Scientist: The target is a bacterial YCII-related domain-containing protein, with this sequence: MRFMMLMIPLGYENAPPDVQLDPERVAAMMRYNEALKDAGVLITLDGLHPPSMGARVSFATGVPVVTDGPFVEAKEVLGGYWMIEVASREEAIAWAKKCPASPNEIIEIRQVQEMSDFPPDVQQAAAGLEELKK

The starting nanobody, numbered sequentially along its chain, is: QLQLQESGPGLVKPSETLSLTCTVSGGSILTGGYLQSWIRQPPGKGLEWIGHINASRNTYYNPSLKNRVTISVDTSKNQFSLKLSSVTAADTAVYYCARLTGHMFAITSRGQGTLVTVSS

Predicted structure:
């Protein structure tokens, strides 16, 4: 089963581009990421730039509209993610609990959809999806 | 693809300065959101973070190494360097240069490592 662990640093909507760091936190996070890798559960991870460097495309008016960040009233914005492969949701939660996260950080755990999660007729209709992933 | 390569002496005498250079290819060393970093692994021990430099050239060092660490950049050569002063046998380790993500501290790229032995 594939899960995303979504890092949500509260206040990141106002973060500067450069990271201000507690050195002990850096060392602890490196050990955590290596533990995921050594256990064979880590698929990939990356950090995301702050919303001020991002954009939204909305379709509510019937045509695409682009809005540059930062976004008004945005809360709980993403700062990064892990993608992991584990046996269960409980195992994903157990890994997230081991993260040396700061008190202002939340890890949201979301299961990645697999083709086997869909009805057979949806699977047949989505046969071209594998070509789009190329 | 981004590649990192460590270079420098493999043997350093006690009380002298350990000096290493990381040469980066396939990308710029001053890319926002990434940390150009030095890490080490002493024999039989886990990884230890030494320090890093961010895209704004701010440096951050492991306080356990006190004020013995200096990290610098040379953008003309796409290189960053480590100096560790007043070395002892405890500084014997495999030294790696690495690129970390700013919020996740993920090693996105790492050199192969170079053994530095502190010996008289």
């Amino acid at each position: 089963m594939r899960f995303m662990m979504l890092m949500i640093p509260l206040g990141y909507e106002n973060a500067p581009p450069d990271v201000q760091l507690d050195p002990e936190r850096v060392a602890a996070m490196m050990r955590y990421n290596e533990a995921l890798k050594d256990a064979g559960v880590l698929i990939t991870l990356d950090g995301l730039h702050p919303p001020s460097m991002g954009a939204r495309v909305s379709f509510a008016t019937g045509v695409p509209v682009v809005t540059d960040g930062p976004f008004v009233e945005a809360k709980e914005v993403l700062g990064g993610y892990w993608m992991i492969e584990v046996a269960s949701r409980e195992e994903a939660i157990a890994w997230a609990k081991k993260c040396p996260a700061s008190p202002n950080e939340i890890i949201e755990i979301r299961q990645v959809q697999e083709m086997s999660d869909f009805p057979p007729d949806v699977q047949q209709a989505a046969a071209g999806l594998e070509e789009l992933k190329k | 693809q981004l590649q990192l390569q460590e270079s420098g002496p493999g043997l350093v005498k006690p009380s002298e300065t350990l000096s290493l250079t990381c040469t980066v290819s396939g990308g710029s060393i001053l890319t926002g959101g990434y940390l150009q970093s030095w890490i080490r692994q002493p024999p039989g021990k886990g990884l230890e973070w030494i320090g890093h430099i961010n895209a704004s050239r701010n440096t951050y060092y492991n306080p356990s190494l006190k004020n013995r660490v200096t990290i610098s950049v040379d953008t003309s050569k796409n290189q960053f360097s480590l100096k560790l002063s007043s070395v002892t046998a405890a500084d014997t380790a495999v030294y790696y240069c690495a690129r970390l993500t700013g919020h996740m501290f993920a090693i996105t790229s790492r050199g192969q490592g170079t053994l530095v032995t502190v010996s008289s």

Colleague: Every structure here, and every gain, loss or tie, is a computational estimate rather than a measurement.

Scientist: What does G32→S do in the binder's CDR1?

Colleague: It leaves predicted binding about the same. Serine adds a small polar side chain, but neither version can be placed reliably on the target, so the starting sequence remains the working design.

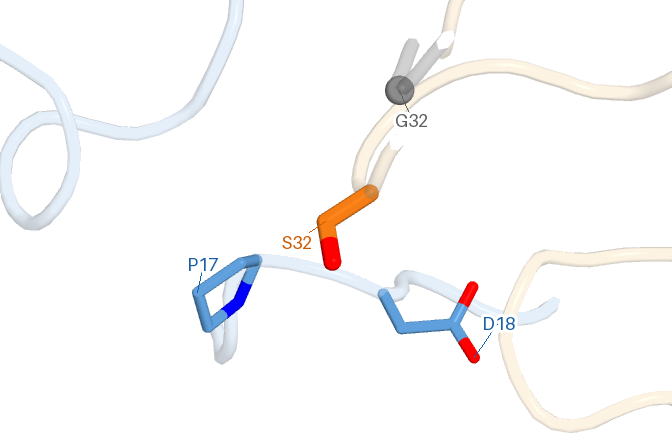
G32→S near target P17 and D18, with the old side chain in gray, the new one in orange and target residues in blue. Throughout, dashed lines are the polar contacts of just the one model drawn; a bond that most other predictions lack is treated as absent in the text.

Scientist: And N54→Y, in CDR2?

Colleague: The two are about level by the score. With a large aromatic ring replacing the amide, the binding arrangement is still uncertain, and N54 stays.

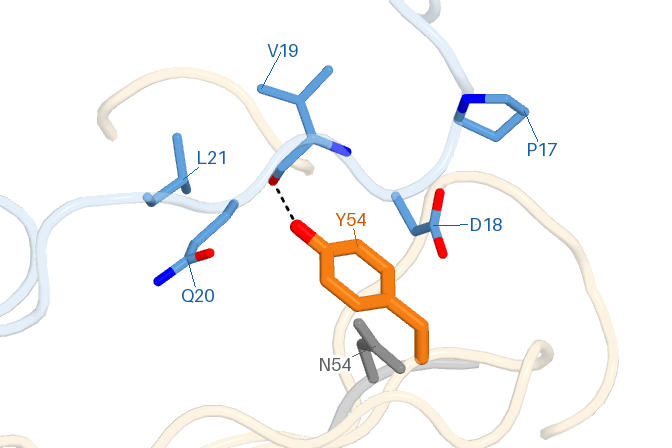
N54→Y beside the target stretch from P17 to L21.

Scientist: What about M104→W, in CDR3?

Colleague: That is a poorer predicted binder, so methionine stays. Rigid, bulky tryptophan may be harder to accommodate, but there are no trustworthy contacts to check that against.

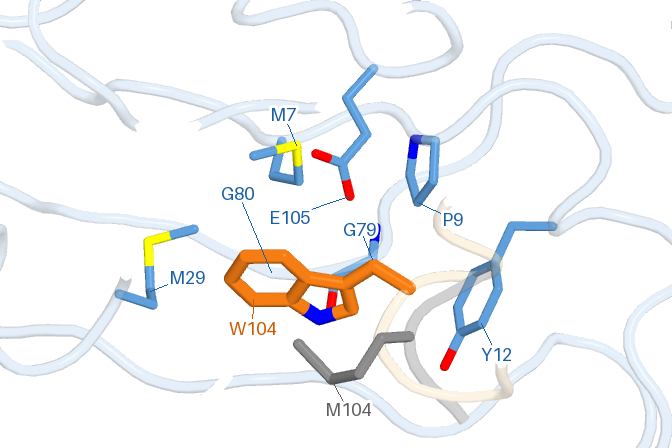
M104→W, with the old binder overlaid on the new pose, near target M7, P9, Y12 and M29.

Scientist: How does Y60→N in CDR2 fare?

Colleague: It brings a large predicted gain and enters the working design. The nanobody, previously hard to place, now has a defined position. Its N60 hydrogen-bonds to target Q20 and the backbone of L21, and rests against P23. A compact amide may suit this exposed backbone better than a long aromatic side chain.

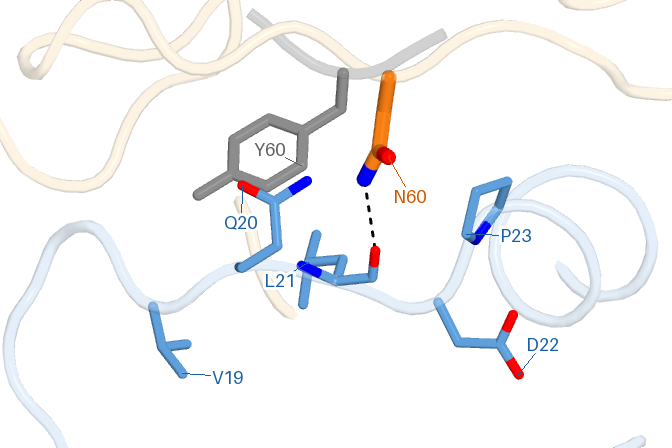
Y60→N with target Q20, L21 and P23.

Scientist: What happens with H103→I in CDR3?

Colleague: It is predicted to improve binding and is carried forward. Histidine lies against target P9 and Y12, whereas isoleucine meets Y12 and G79. A wholly nonpolar side chain probably suits the surface beside that tyrosine ring, since it has no polar atoms to strip of water.

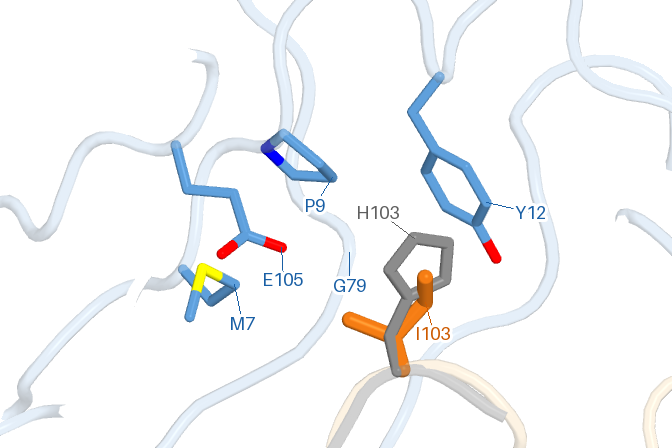
H103→I among target P9, Y12 and G79.

Scientist: Does G33→W in CDR1 change anything?

Colleague: The predicted effect is neutral, and glycine stays. Binder G33 makes a backbone hydrogen bond to target D18, while tryptophan instead spreads over target Y12, A15, P16, P17, H49 and P50. Covering more surface does not by itself make a better design.

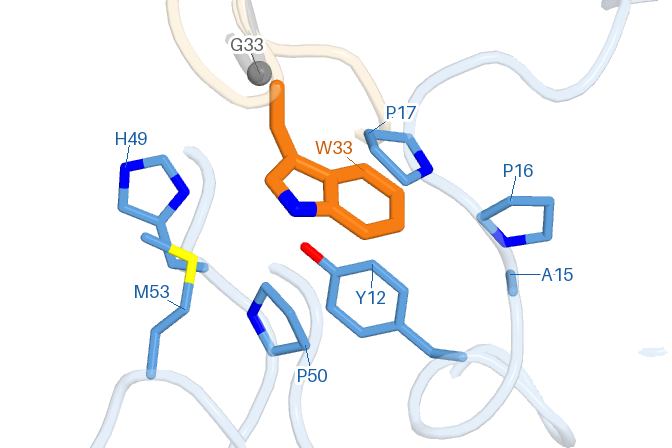
G33→W with target Y12, A15 to P17, H49 and P50.

Scientist: What comes of L100→I in CDR3?

Colleague: A large predicted loss, so leucine is kept. Both isomers touch target M30, and binder I103 even picks up target P9. Isoleucine branches closer to the backbone, which could affect the loop, but the contacts do not explain the drop.

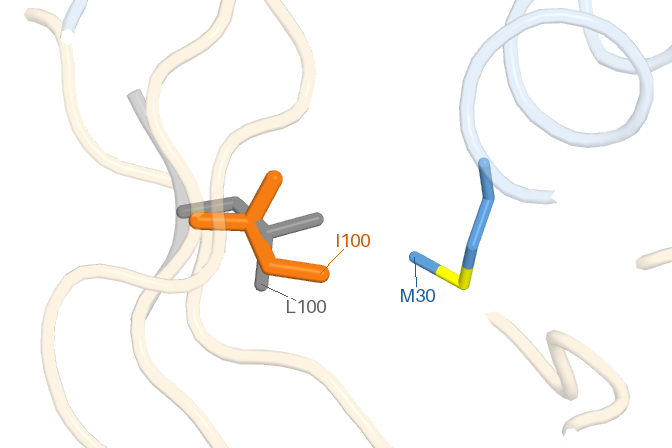
L100→I beside target M30.

Scientist: And F105→K in the same loop?

Colleague: It is far inferior by the score and is dropped. Phenylalanine sits in a hydrophobic patch formed by target L21, V26, M29 and M30. With lysine, the complex is no longer modelled reliably, plausibly because burying a charge there is costly.

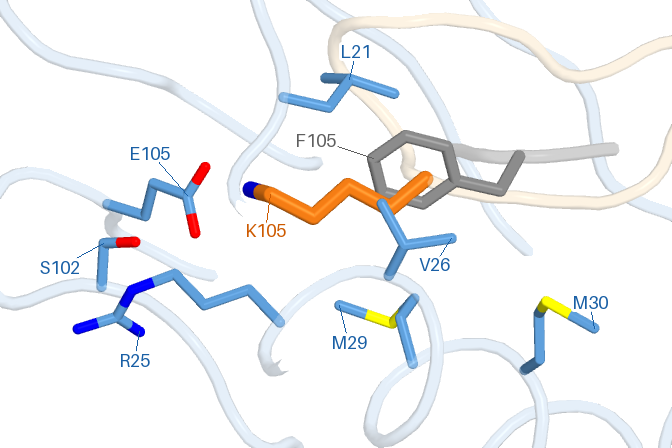
F105→K near target L21, V26, M29 and M30.

Scientist: What does G102→Y do, also in CDR3?

Colleague: It makes a better predicted binder and joins N60 and I103 in the working design. Glycine only grazes target L21, while tyrosine lies against V19 and L21 and hydrogen-bonds to the backbone of P17. Next door, binder I103 trades target G79 for P9. Tyrosine seems to suit this target loop by covering its nonpolar side chains while pairing with its backbone.

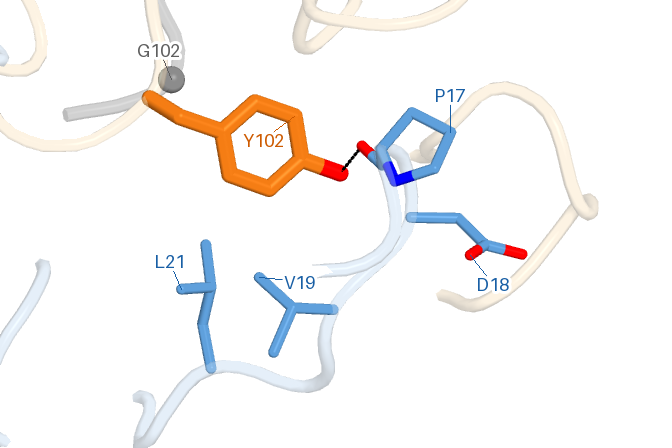
G102→Y with target P17, V19 and L21.

Scientist: How does L100→I behave with Y102 in place?

Colleague: This time it is roughly a tie by the score, and leucine stays. Either residue still meets target M30, and binder I103 regains target G79. The contacts don't explain why the earlier penalty disappears, but the contrast suggests that a mutation's effect depends on its neighbors.

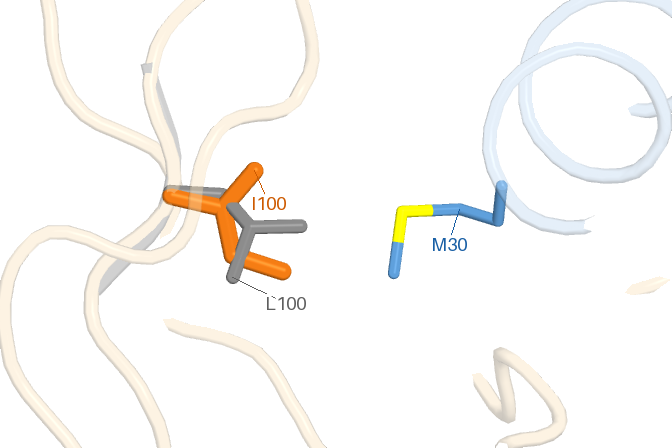
L100→I and target M30.

Scientist: What about N54→S, back in CDR2?

Colleague: There is no real predicted gain or loss, so it is not adopted. Asparagine hydrogen-bonds to the backbone of target D18, a residue serine scarcely reaches. Binder N58 forms a new hydrogen bond to D18, which may compensate.

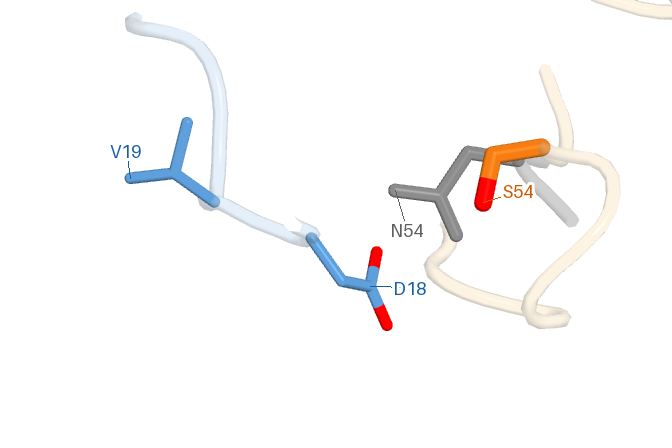
N54→S beside target D18 and V19.

Scientist: How does F105→H in CDR3 compare?

Colleague: It is predicted to impair binding, and phenylalanine is retained. Histidine keeps the contacts with target V26 and M29 but loses L21. Its smaller, more polar ring probably matches the patch less well. Together with the lysine result, this points to a need for hydrophobic bulk.

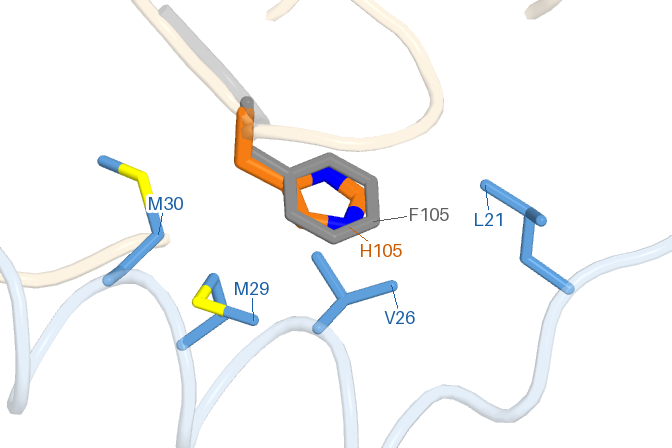
F105→H among target L21, V26, M29 and M30.

Scientist: And its neighbor, A106→D?

Colleague: That is a much poorer predicted binder, so alanine stays. Both residues contact target L45 and D46, and aspartate adds a hydrogen bond to the backbone of G47. It also puts a negative charge beside target D46. Repulsion may contribute, as may the burden of fitting a larger polar group there.

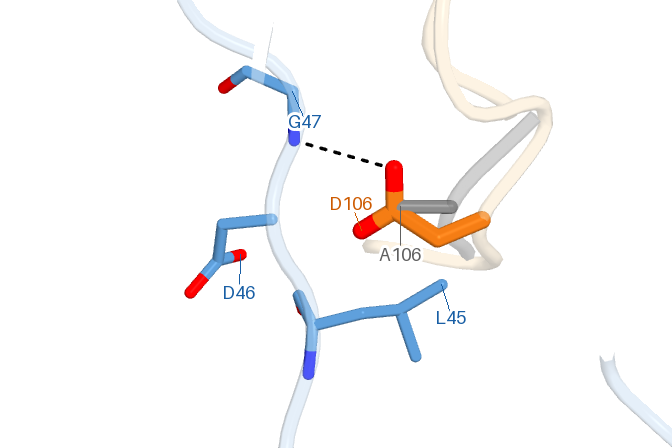
A106→D with target L45, D46 and G47.

Scientist: What is the effect of M104→I in CDR3?

Colleague: Predicted binding hardly changes, and the working design keeps methionine. Both residues nestle among target M7, D46, G80, Y81 and W82 and make a backbone hydrogen bond to N33, with isoleucine exchanging G47 for L45. Binder I103 gains target G79 and a backbone hydrogen bond to R25, while binder L100 and Y102 lose target M30 and V19, respectively. The pocket appears to accept another aliphatic residue of similar size.

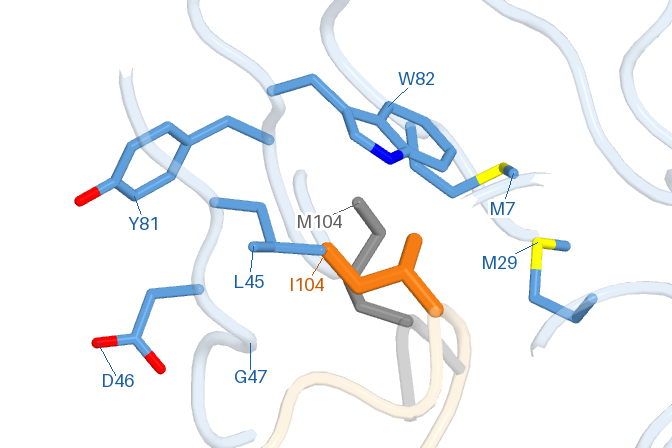
M104→I among target M7, L45, D46, G47, Y81 and W82.

Scientist: What about G33→Y in CDR1?

Colleague: It is about equal by the score and is left out. Glycine just brushes target P17, whereas tyrosine reaches P16, P17, P50 and M53. Meanwhile binder S56 loses its hydrogen bond to target D18. As with tryptophan, the added contact may be offset by a lost bond.

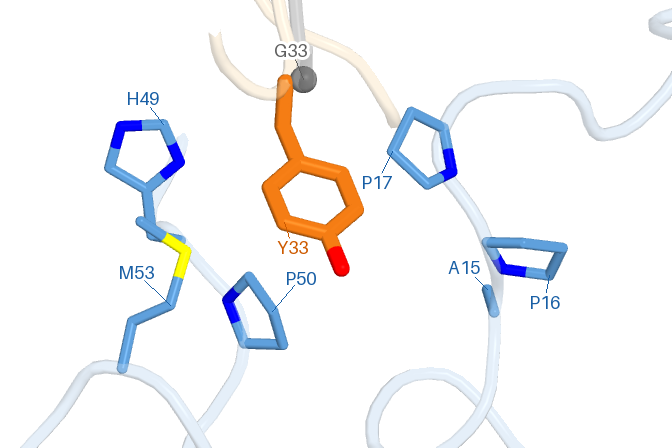
G33→Y near target P16, P17, P50 and M53.

Scientist: How does A106→Q in CDR3 turn out?

Colleague: This step is predicted to impair binding severely and is discarded. Glutamine keeps alanine's contacts with target L45 and D46, and adds hydrogen bonds to D46 and the backbones of L45 and G47. Elsewhere, though, binder Y34 loses its hydrogen bond to target H49, binder L47 its backbone bond to target E34, and binder T101 its contact with target G47. Since glutamine is neutral, charge cannot explain both losses at this position. A likelier shared cause is that a larger polar side chain fits poorly.

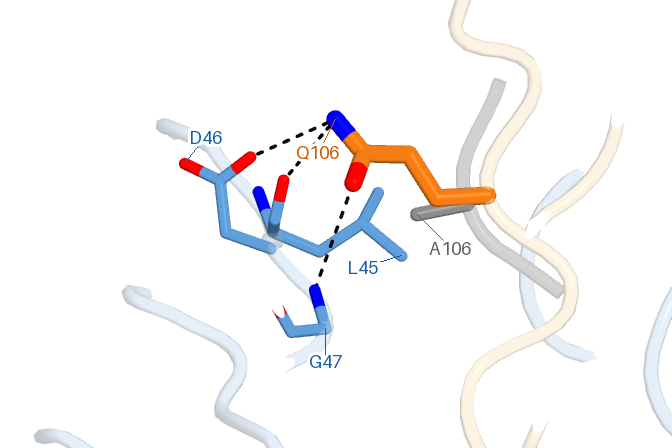
A106→Q beside target L45, D46 and G47.

Scientist: And N58→L in CDR2?

Colleague: It is a comparable predicted binder, so asparagine stays. Asparagine skims target D18 and Q20, and leucine settles more fully against Q20. Binder S56 loses its close fit against target D18, and binder Y102 loses target V19, so the changes may cancel.

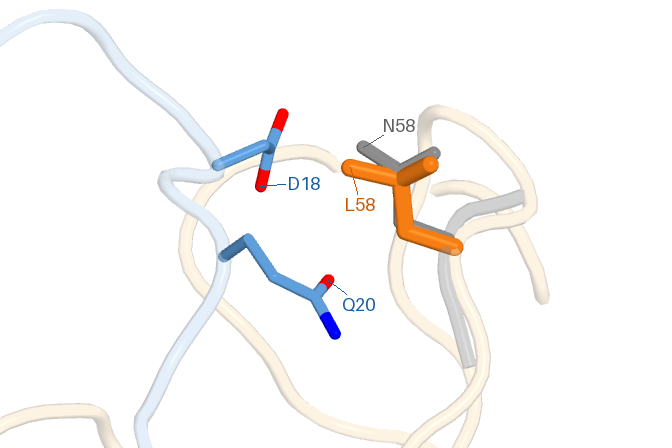
N58→L with target D18 and Q20.

Scientist: Which design comes out best overall?

Colleague: The one carrying Y60→N + G102→Y + H103→I, a far better predicted binder than the start, with a confidently modelled interface. Its sequence is: QLQLQESGPGLVKPSETLSLTCTVSGGSILTGGYLQSWIRQPPGKGLEWIGHINASRNTNYNPSLKNRVTISVDTSKNQFSLKLSSVTAADTAVYYCARLTYIMFAITSRGQGTLVTVSS

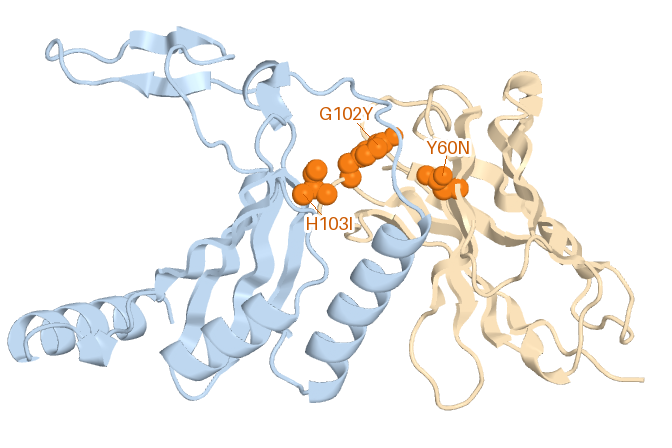
The final complex, with the target in pale blue, the binder in pale orange and the side chains that differ from the start as orange spheres.

Scientist: So what does this target want from a binder?

Colleague: The predictions favor a largely hydrophobic CDR3. That means isoleucine at 103 against target P9 and Y12, methionine or isoleucine at 104 among target M7, Y81 and W82, and phenylalanine at 105 on target L21, V26 and M29. Position 106, beside target L45 and D46, does best with small alanine, and leucine is the safer choice at 100, against target M30.

Along the target stretch from P17 to P23, they favor side chains that combine close contact with a hydrogen bond to the target's backbone, as binder N60 and Y102 do. Binder N54 and S56 bond to target D18, and binder Y34 to target H49. The binder's framework also takes part, with W49 lying on target P23, V26, A27 and M30, though no step tests its importance.

The predictions argue against charged or polar replacements at 105 and larger polar residues at 106, even when these add hydrogen bonds. Tryptophan at 104 is also disfavored, though only tried before the complex has a reliable arrangement. Aromatic bulk at 33 and the substitutions tried at 32, 54 and 58 bring no predicted benefit.